# Side-chain requirements for a minibinder against a Marinococcus DUF5839 protein

The site on this DUF5839 family protein from Marinococcus combines hydrophobic strand residues, exposed backbone groups and a polar, proline-rich tail. A binder must cover the nonpolar patches while replacing the hydrogen bonds that polar groups lose when water is displaced. All structures and outcomes here are computed, not measured.

Target sequence: MKTNNTIAAYHIFRRDENGAPVLNTNRLYHWNIPKRLREEPIQPGDIVQVPTKKGRRSVLVMKVFREDIEETGREYKKVIKVLERAPETNPQES

Starting 90-residue binder: DPLINATFTFSFKGSDKLLELLSKLKGTTQTFKDKKGKEVTFNMGINPELVKAKNPLDSLVMVKVSVKISEKLIKEAKEFIEKLFKEKLQ

Here is the predicted structure of the unmutated complex.
């Protein structure tokens, strides 16, 4: 069974007065998910640390998917680590 | 068929008004017809959050939806939820 290997994310421009992220939505960027981070899968809404030309930056994950890298030939830089997990939501039973 | 927990995440351009509208769906019971015309009912776990953007017109509402449903119906349930959200956005 193949695992998800790619995220699409927005850069976090800044944090507001409550600590909430404010996104730069100008462009959606992609990073590879290294195998060591697939045991506890990254989910949309997670905040992760990524390499950029200006250094390590925080991004908010919008999508997680599998790209067939052998067909596309793309080489994305790798996610460094998960910084914050999105809150969990479970179906209510009542 | 056994029921499993499924989670979907959606994002829409929106503001506090959309956040409030989607929050009213929390804990509601939803019904749709599957491809064979059979009614399927599920309880909607929903957690919408406003995420601000640098340009305020690009602010997003990210919505995590959790349902307990048959694995074979996951795609149809997701499509129904998408349609339900589109109706609320009008």
């Amino acid at each position: 069974m193949k695992t998800n290997n790619t995220i699409a994310a927005y850069h976090i421009f800044r944090r507001d007065e409550n600590g909430a992220p404010v996104l730069n939505t100008n462009r959606l960027y992609h990073w590879n998910i290294p195998k060591r981070l697939r045991e506890e899968p990254i989910q949309p809404g997670d905040i992760v640390q990524v390499p950029t030309k200006k250094g390590r930056r925080s991004v908010l994950v919008m999508k997680v998917f599998r790209e067939d890298i052998e067909e596309t030939g793309r080489e994305y830089k790798k996610v460094i680590k998960v910084l914050e997990r999105a809150p969990e939501t479970n179906p209510q039973e009542s | 068929d056994p029921l499993i927990n499924a989670t979907f995440t959606f994002s829409f351009k929106g503001s506090d008004k959309l956040l409030e509208l989607l929050s009213k769906l929390k804990g509601t019971t939803q019904t749709f017809k599957d491809k064979k015309g059979k009614e399927v009912t599920f309880n909607m776990g929903i957690n919408p959050e406003l995420v601000k953007a640098k340009n305020p017109l690009d602010s997003l509402v990210m919505v995590k939806v959790s349902v307990k449903i048959s694995e074979k119906l996951i795609k149809e349930a997701k499509e129904f939820i998408e349609k339900l959200f589109k109706e609320k956005l009008q």

Each variant is compared with the baseline, the best design up to that point. Residues belong to the binder unless assigned to the target.

(1) The first variant has valine in place of Ser66, a strand residue that hydrogen-bonds to the backbone of target Thr89 and lies against target residues 89 to 91. Predicted affinity falls sharply, and no reliable binding mode emerges. The missing hydroxyl or the added branch may suit the tail poorly.

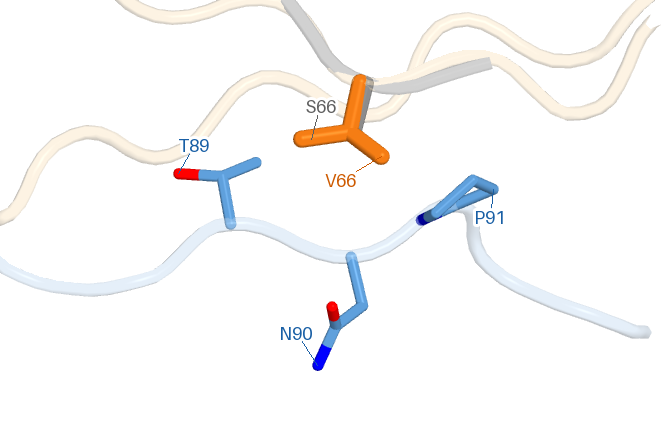
Valine in place of Ser66, overlaid on the earlier pose near target Thr89, Asn90 and Pro91, with the old side chain gray, the new orange and target residues blue. Here and below, any dashes link polar atoms that lie close in one sampled model; the text counts only contacts that most of the models share.

(2) Serine goes in place of Glu49, a strand residue that grazes target Pro87. Computed binding is essentially unchanged, and the baseline stays. Ser49 finds no lasting partner, suggesting that the glutamate contributes little. Ser66 also loses its backbone hydrogen bond, so that bond alone probably does not explain variant 1.

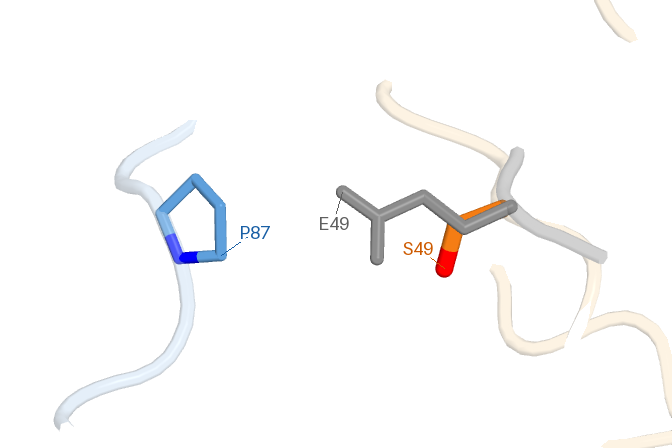
Serine in place of Glu49, beside target Pro87.

(3) This variant carries tyrosine in place of Thr9 and leucine in place of Lys54. Thr9 rests on target Pro44, while the loop residue Lys54 contacts target Phe13 and pairs backbones with target Leu23. The pair is predicted to destabilize the complex severely. The model cannot place the binder confidently, and either substitution could be responsible.

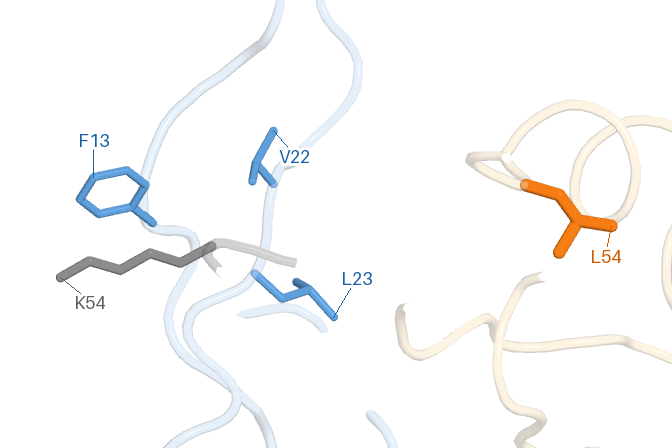
Leucine in place of Lys54, overlaid on the earlier pose near target Phe13, Val22 and Leu23.

(4) Valine is put in place of Gly45, a strand position that skims target Thr89, Asn90 and Pro91. The predicted effect is neutral, leaving the baseline as it is. Val45 makes no persistent contact and Asn43 leaves target Gln92, so the extra carbons appear to bury nothing useful.

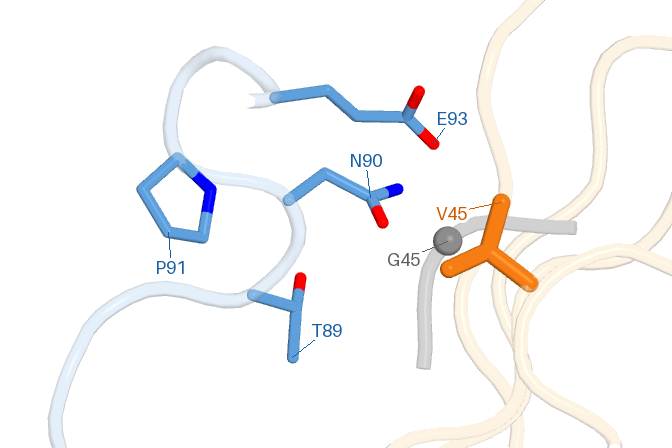
Valine in place of Gly45, near target Thr89, Asn90, Pro91 and Glu93.

(5) Next comes serine in place of Ala53, a loop residue in light contact with target Val22, Leu23 and Thr25. The variant is expected to be a much weaker binder and has no dependable pose. Both neighboring residues bond to the backbone of target Leu23, and a hydroxyl between them might disturb that pairing.

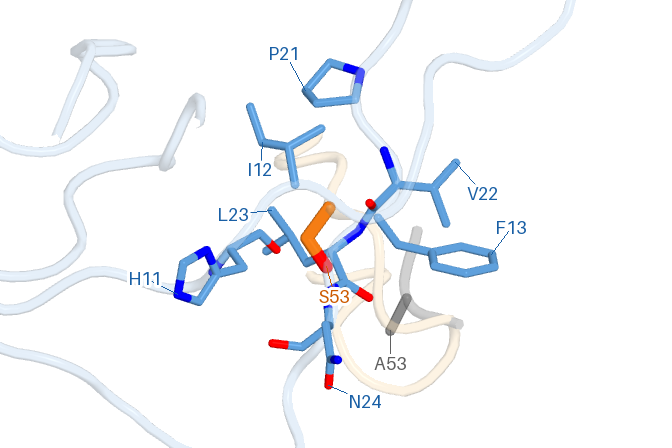
Serine in place of Ala53, overlaid on the earlier pose near target Phe13, Val22 and Leu23.

(6) Arginine is introduced in place of Glu49, which only brushes target Pro87. Predicted affinity rises, and this variant becomes the baseline. Arg49 packs against that proline and hydrogen-bonds to the backbone of target Gly45. Its long side chain probably reaches a carbonyl that serine cannot reach and glutamate cannot donate to. Elsewhere, Asn47 gains a bond to the backbone of target Glu88, while Lys64 loses one to target Pro87.

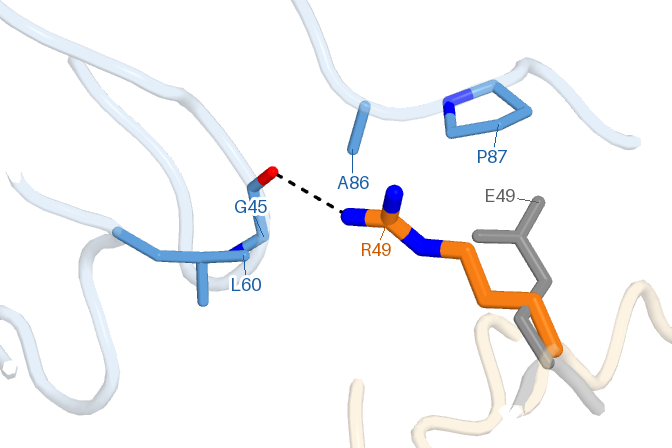
Arginine in place of Glu49, with target Gly45, Leu60, Ala86 and Pro87.

(7) The substitutions are glutamate in place of Asn43 and isoleucine in place of Lys68, two strand residues with no steady target contact in this baseline. Computed binding goes down steeply, with no trustworthy pose. The baseline contacts do not explain this, although both changes make the binder more negative near an acidic tail.

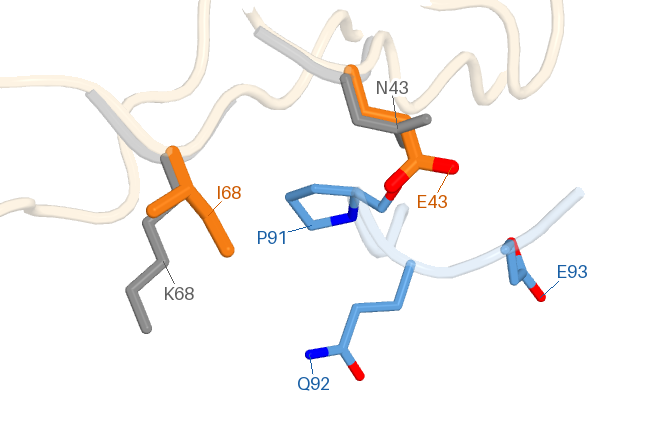
Glutamate in place of Asn43 and isoleucine in place of Lys68, overlaid on the earlier pose near target Pro91, Gln92 and Glu93.

(8) Arginine goes in place of Leu60, a strand residue that sits against target Met62. The predicted effect is strongly negative, and the binder's position becomes uncertain. A charged group is probably costly to bury on this hydrophobic patch.

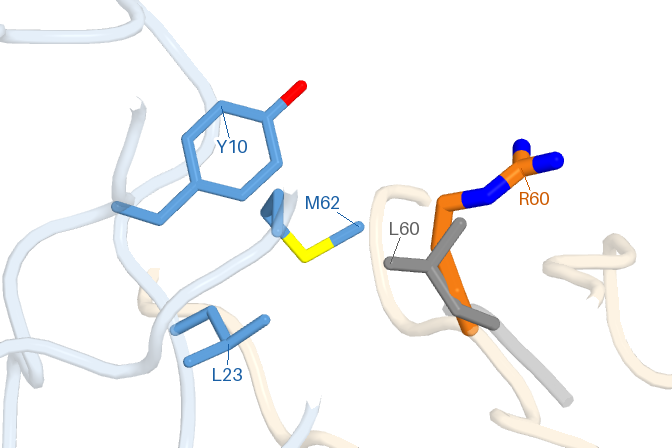
Arginine in place of Leu60, overlaid on the earlier pose near target Tyr10, Leu23 and Met62.

(9) This variant combines tyrosine in place of Gly45, which grazes target Thr89 and Asn90, with serine in place of Asp58, a loop residue that touches and hydrogen-bonds to target Thr25. Predicted affinity falls far below the baseline, and no convincing complex forms. The ring may crowd the tail, or serine may be too short to hold the threonine; the effects cannot be separated.

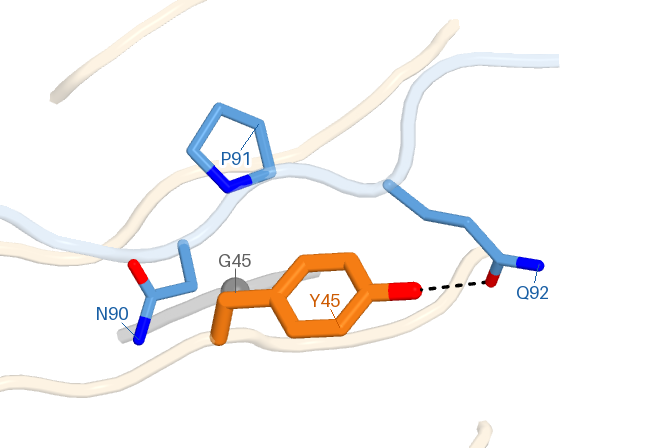
Tyrosine in place of Gly45, near target Asn90, Pro91 and Gln92.

(10) Glutamine is put in place of Val67, a strand residue without a regular target partner. Computed binding holds about level, and the baseline is kept. Gln67 also lacks a partner, consistent with a side chain directed away from the interface.

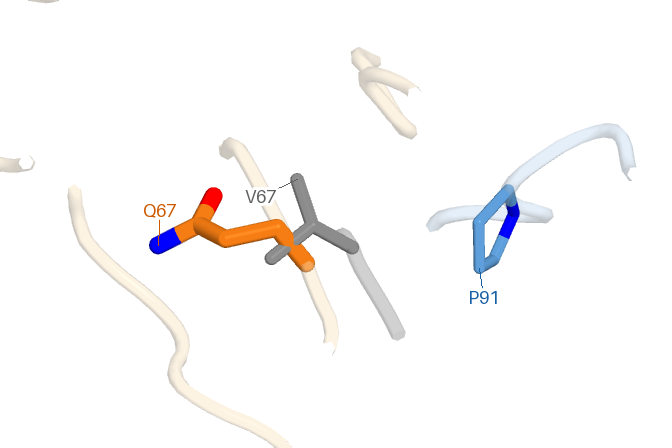
Glutamine in place of Val67, near target Pro91.

(11) Asparagine goes in place of Lys54, which lies on target Phe13 and bonds through its backbone to target Leu23. The variant is expected to be a weaker binder. Both interactions survive, and Ala53 now packs against target Thr25, so the contacts give no clear cause. Lysine's long, unbranched chain may simply cover the aromatic ring better.

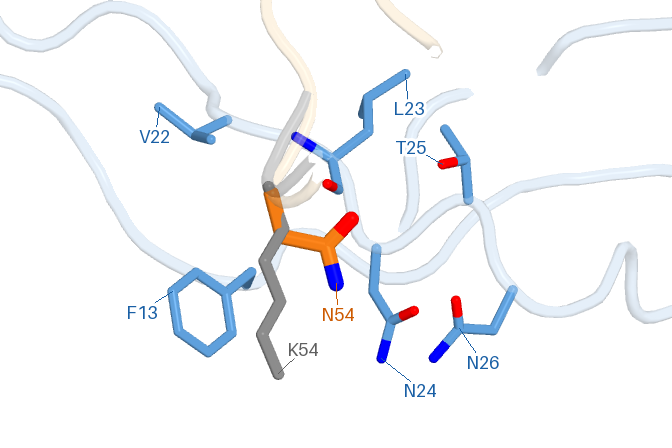
Asparagine in place of Lys54, with target Phe13, Leu23 and Thr25.

(12) The variant has methionine in place of Thr9, which contacts target Pro44, and isoleucine in place of Lys52, a loop residue that forms a salt bridge with target Asp16 and pairs backbones with target Leu23. Together they are predicted to destabilize the complex greatly, leaving no settled pose. Isoleucine cannot form the salt bridge, but methionine may share the blame.

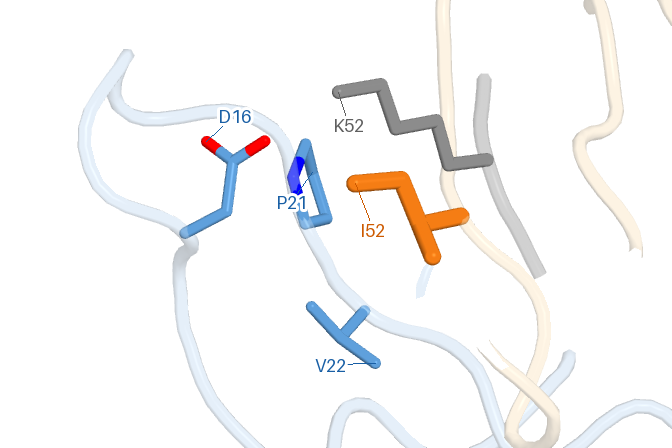
Isoleucine in place of Lys52, near target Asp16, Pro21 and Val22.

(13) Alanine in place of Lys52 alters only this partner of target Asp16 and Leu23. Computed binding goes down sharply, and the model finds no reliable arrangement. Alanine retains the backbone groups, so the loss most likely reflects the missing charged side chain.

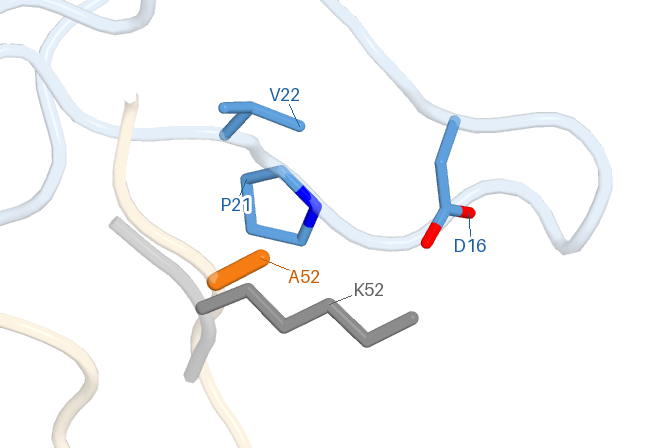
Alanine in place of Lys52, near target Asp16, Pro21 and Val22.

(14) Valine in place of Arg49 accompanies tyrosine in place of Asp58. The arginine engages target Gly45 and Pro87, and the aspartate engages target Thr25. The predicted effect is heavily negative, with no credible pose. Two hydrogen-bonding side chains are replaced at once, and their shares are unknown.

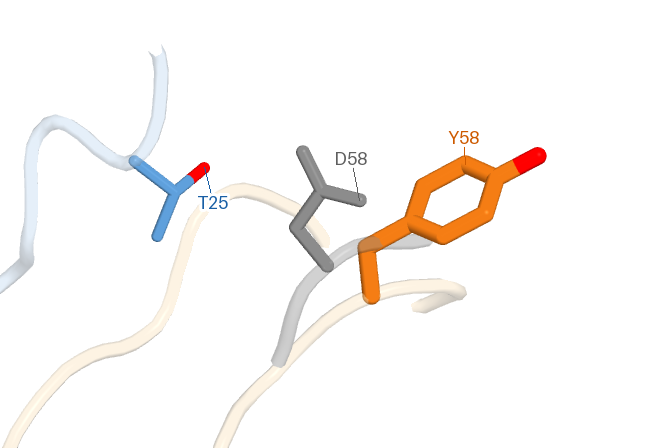
Tyrosine in place of Asp58, overlaid on the earlier pose near target Thr25.

(15) This variant has methionine in place of Lys52, the partner of target Asp16 and Leu23, and isoleucine in place of Leu60, which contacts target Met62. It is expected to be a far weaker binder and cannot be placed with confidence. Methionine approaches lysine's length without its charge, which fits a need for the salt bridge, though isoleucine may also contribute.

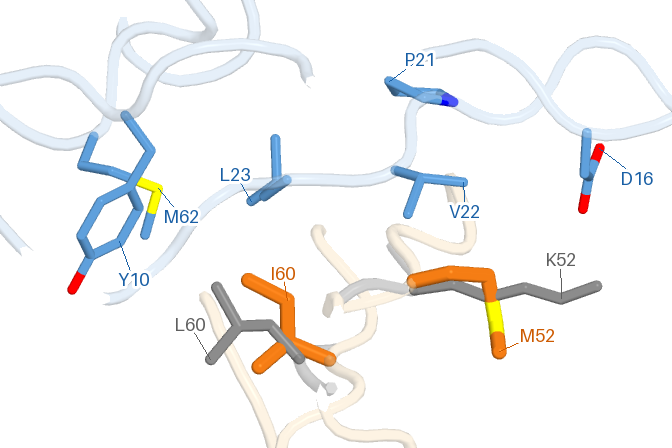
Methionine in place of Lys52 and isoleucine in place of Leu60, near target Asp16, Val22 and Met62.

(16) Leucine goes in place of Gly27, a loop residue that skims target Glu93 and Ser94, and serine in place of Ile46, a strand residue that grazes target Thr89. Predicted affinity rises, and both substitutions join Arg49 in the baseline. Leu27 only brushes target Gln92, and Ser46 lightly touches target Thr89 and Asn90. These faint contacts neither explain the gain nor show which substitution supplies it.

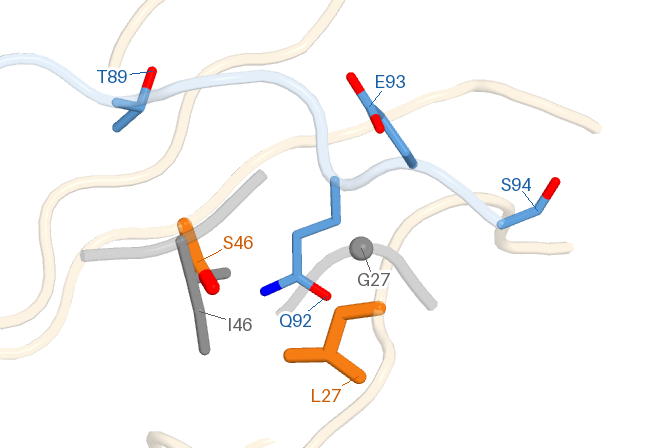
Serine in place of Ile46 and leucine in place of Gly27, near target Thr89, Gln92, Glu93 and Ser94.

(17) Phenylalanine is put in place of Asn47, a strand residue that hydrogen-bonds to the backbone of target Glu88 and contacts target Thr89. The substitution is predicted to stabilize the complex and is kept. Phe47 packs against target Pro87 and Glu88, and its broad ring probably suits the proline's nonpolar surface. New hydrogen bonds link Thr7 to target Gln43, Thr9 to the backbone of target Pro44, and Ser46 to target Thr89 through a backbone group. Lys64 and Ser66 release target Thr89, suggesting that the tail resettles.

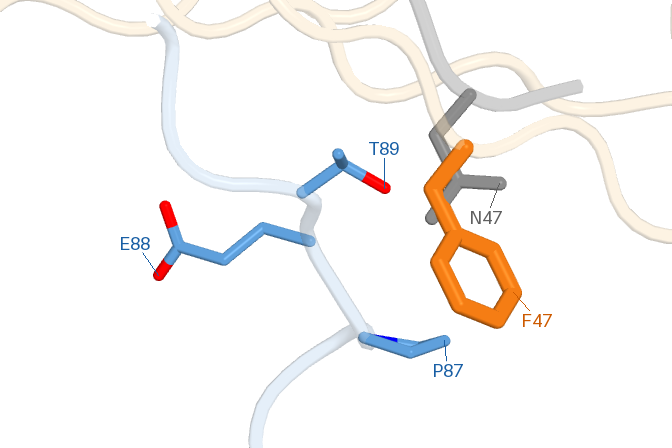
Phenylalanine in place of Asn47, with target Pro87, Glu88 and Thr89.

Variant 17 is the best overall, carrying Leu27, Ser46, Phe47 and Arg49. Its modelled interface is confident, and its predicted affinity is far above that of the start.

Final binder: DPLINATFTFSFKGSDKLLELLSKLKLTTQTFKDKKGKEVTFNMGSFPRLVKAKNPLDSLVMVKVSVKISEKLIKEAKEFIEKLFKEKLQ

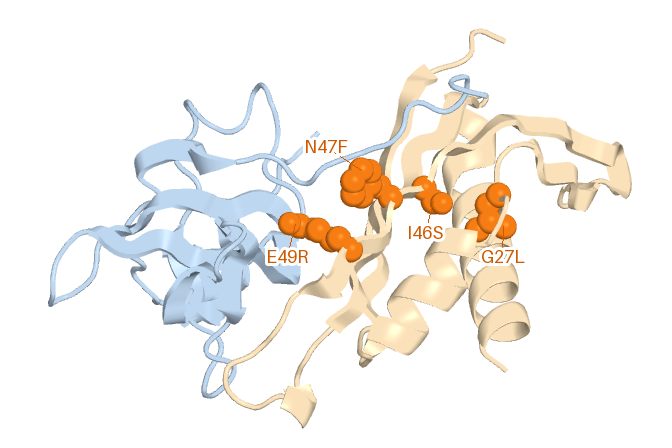
The final complex, with the target pale blue, the binder pale orange and side chains that differ from the start as orange spheres.

For this target, the predictions favor a binder that holds three regions. Along the target strand containing Leu23, they favor backbone pairing, with Lys52 offering a positive charge to target Asp16, a small nonpolar Ala53, and a long Lys54 over target Phe13. Asp58 hydrogen-bonds to target Thr25, though it is never varied alone. On the hydrophobic patch around target Met62, they favor nonpolar side chains such as Leu60 and Met62. Around target Gly45 and the tail, they favor a long hydrogen-bond donor at 49, an aromatic ring at 47 and a small polar residue at 66. In the final model, Ser66 and Lys64 both engage target Glu88.

The predictions argue against removing the charge at 52, adding one at 60, or using serine at 53, asparagine at 54 or valine at 66. Valine at 45 and glutamine at 67 are tolerated without benefit, and Leu27 and Ser46 are supported only as a pair.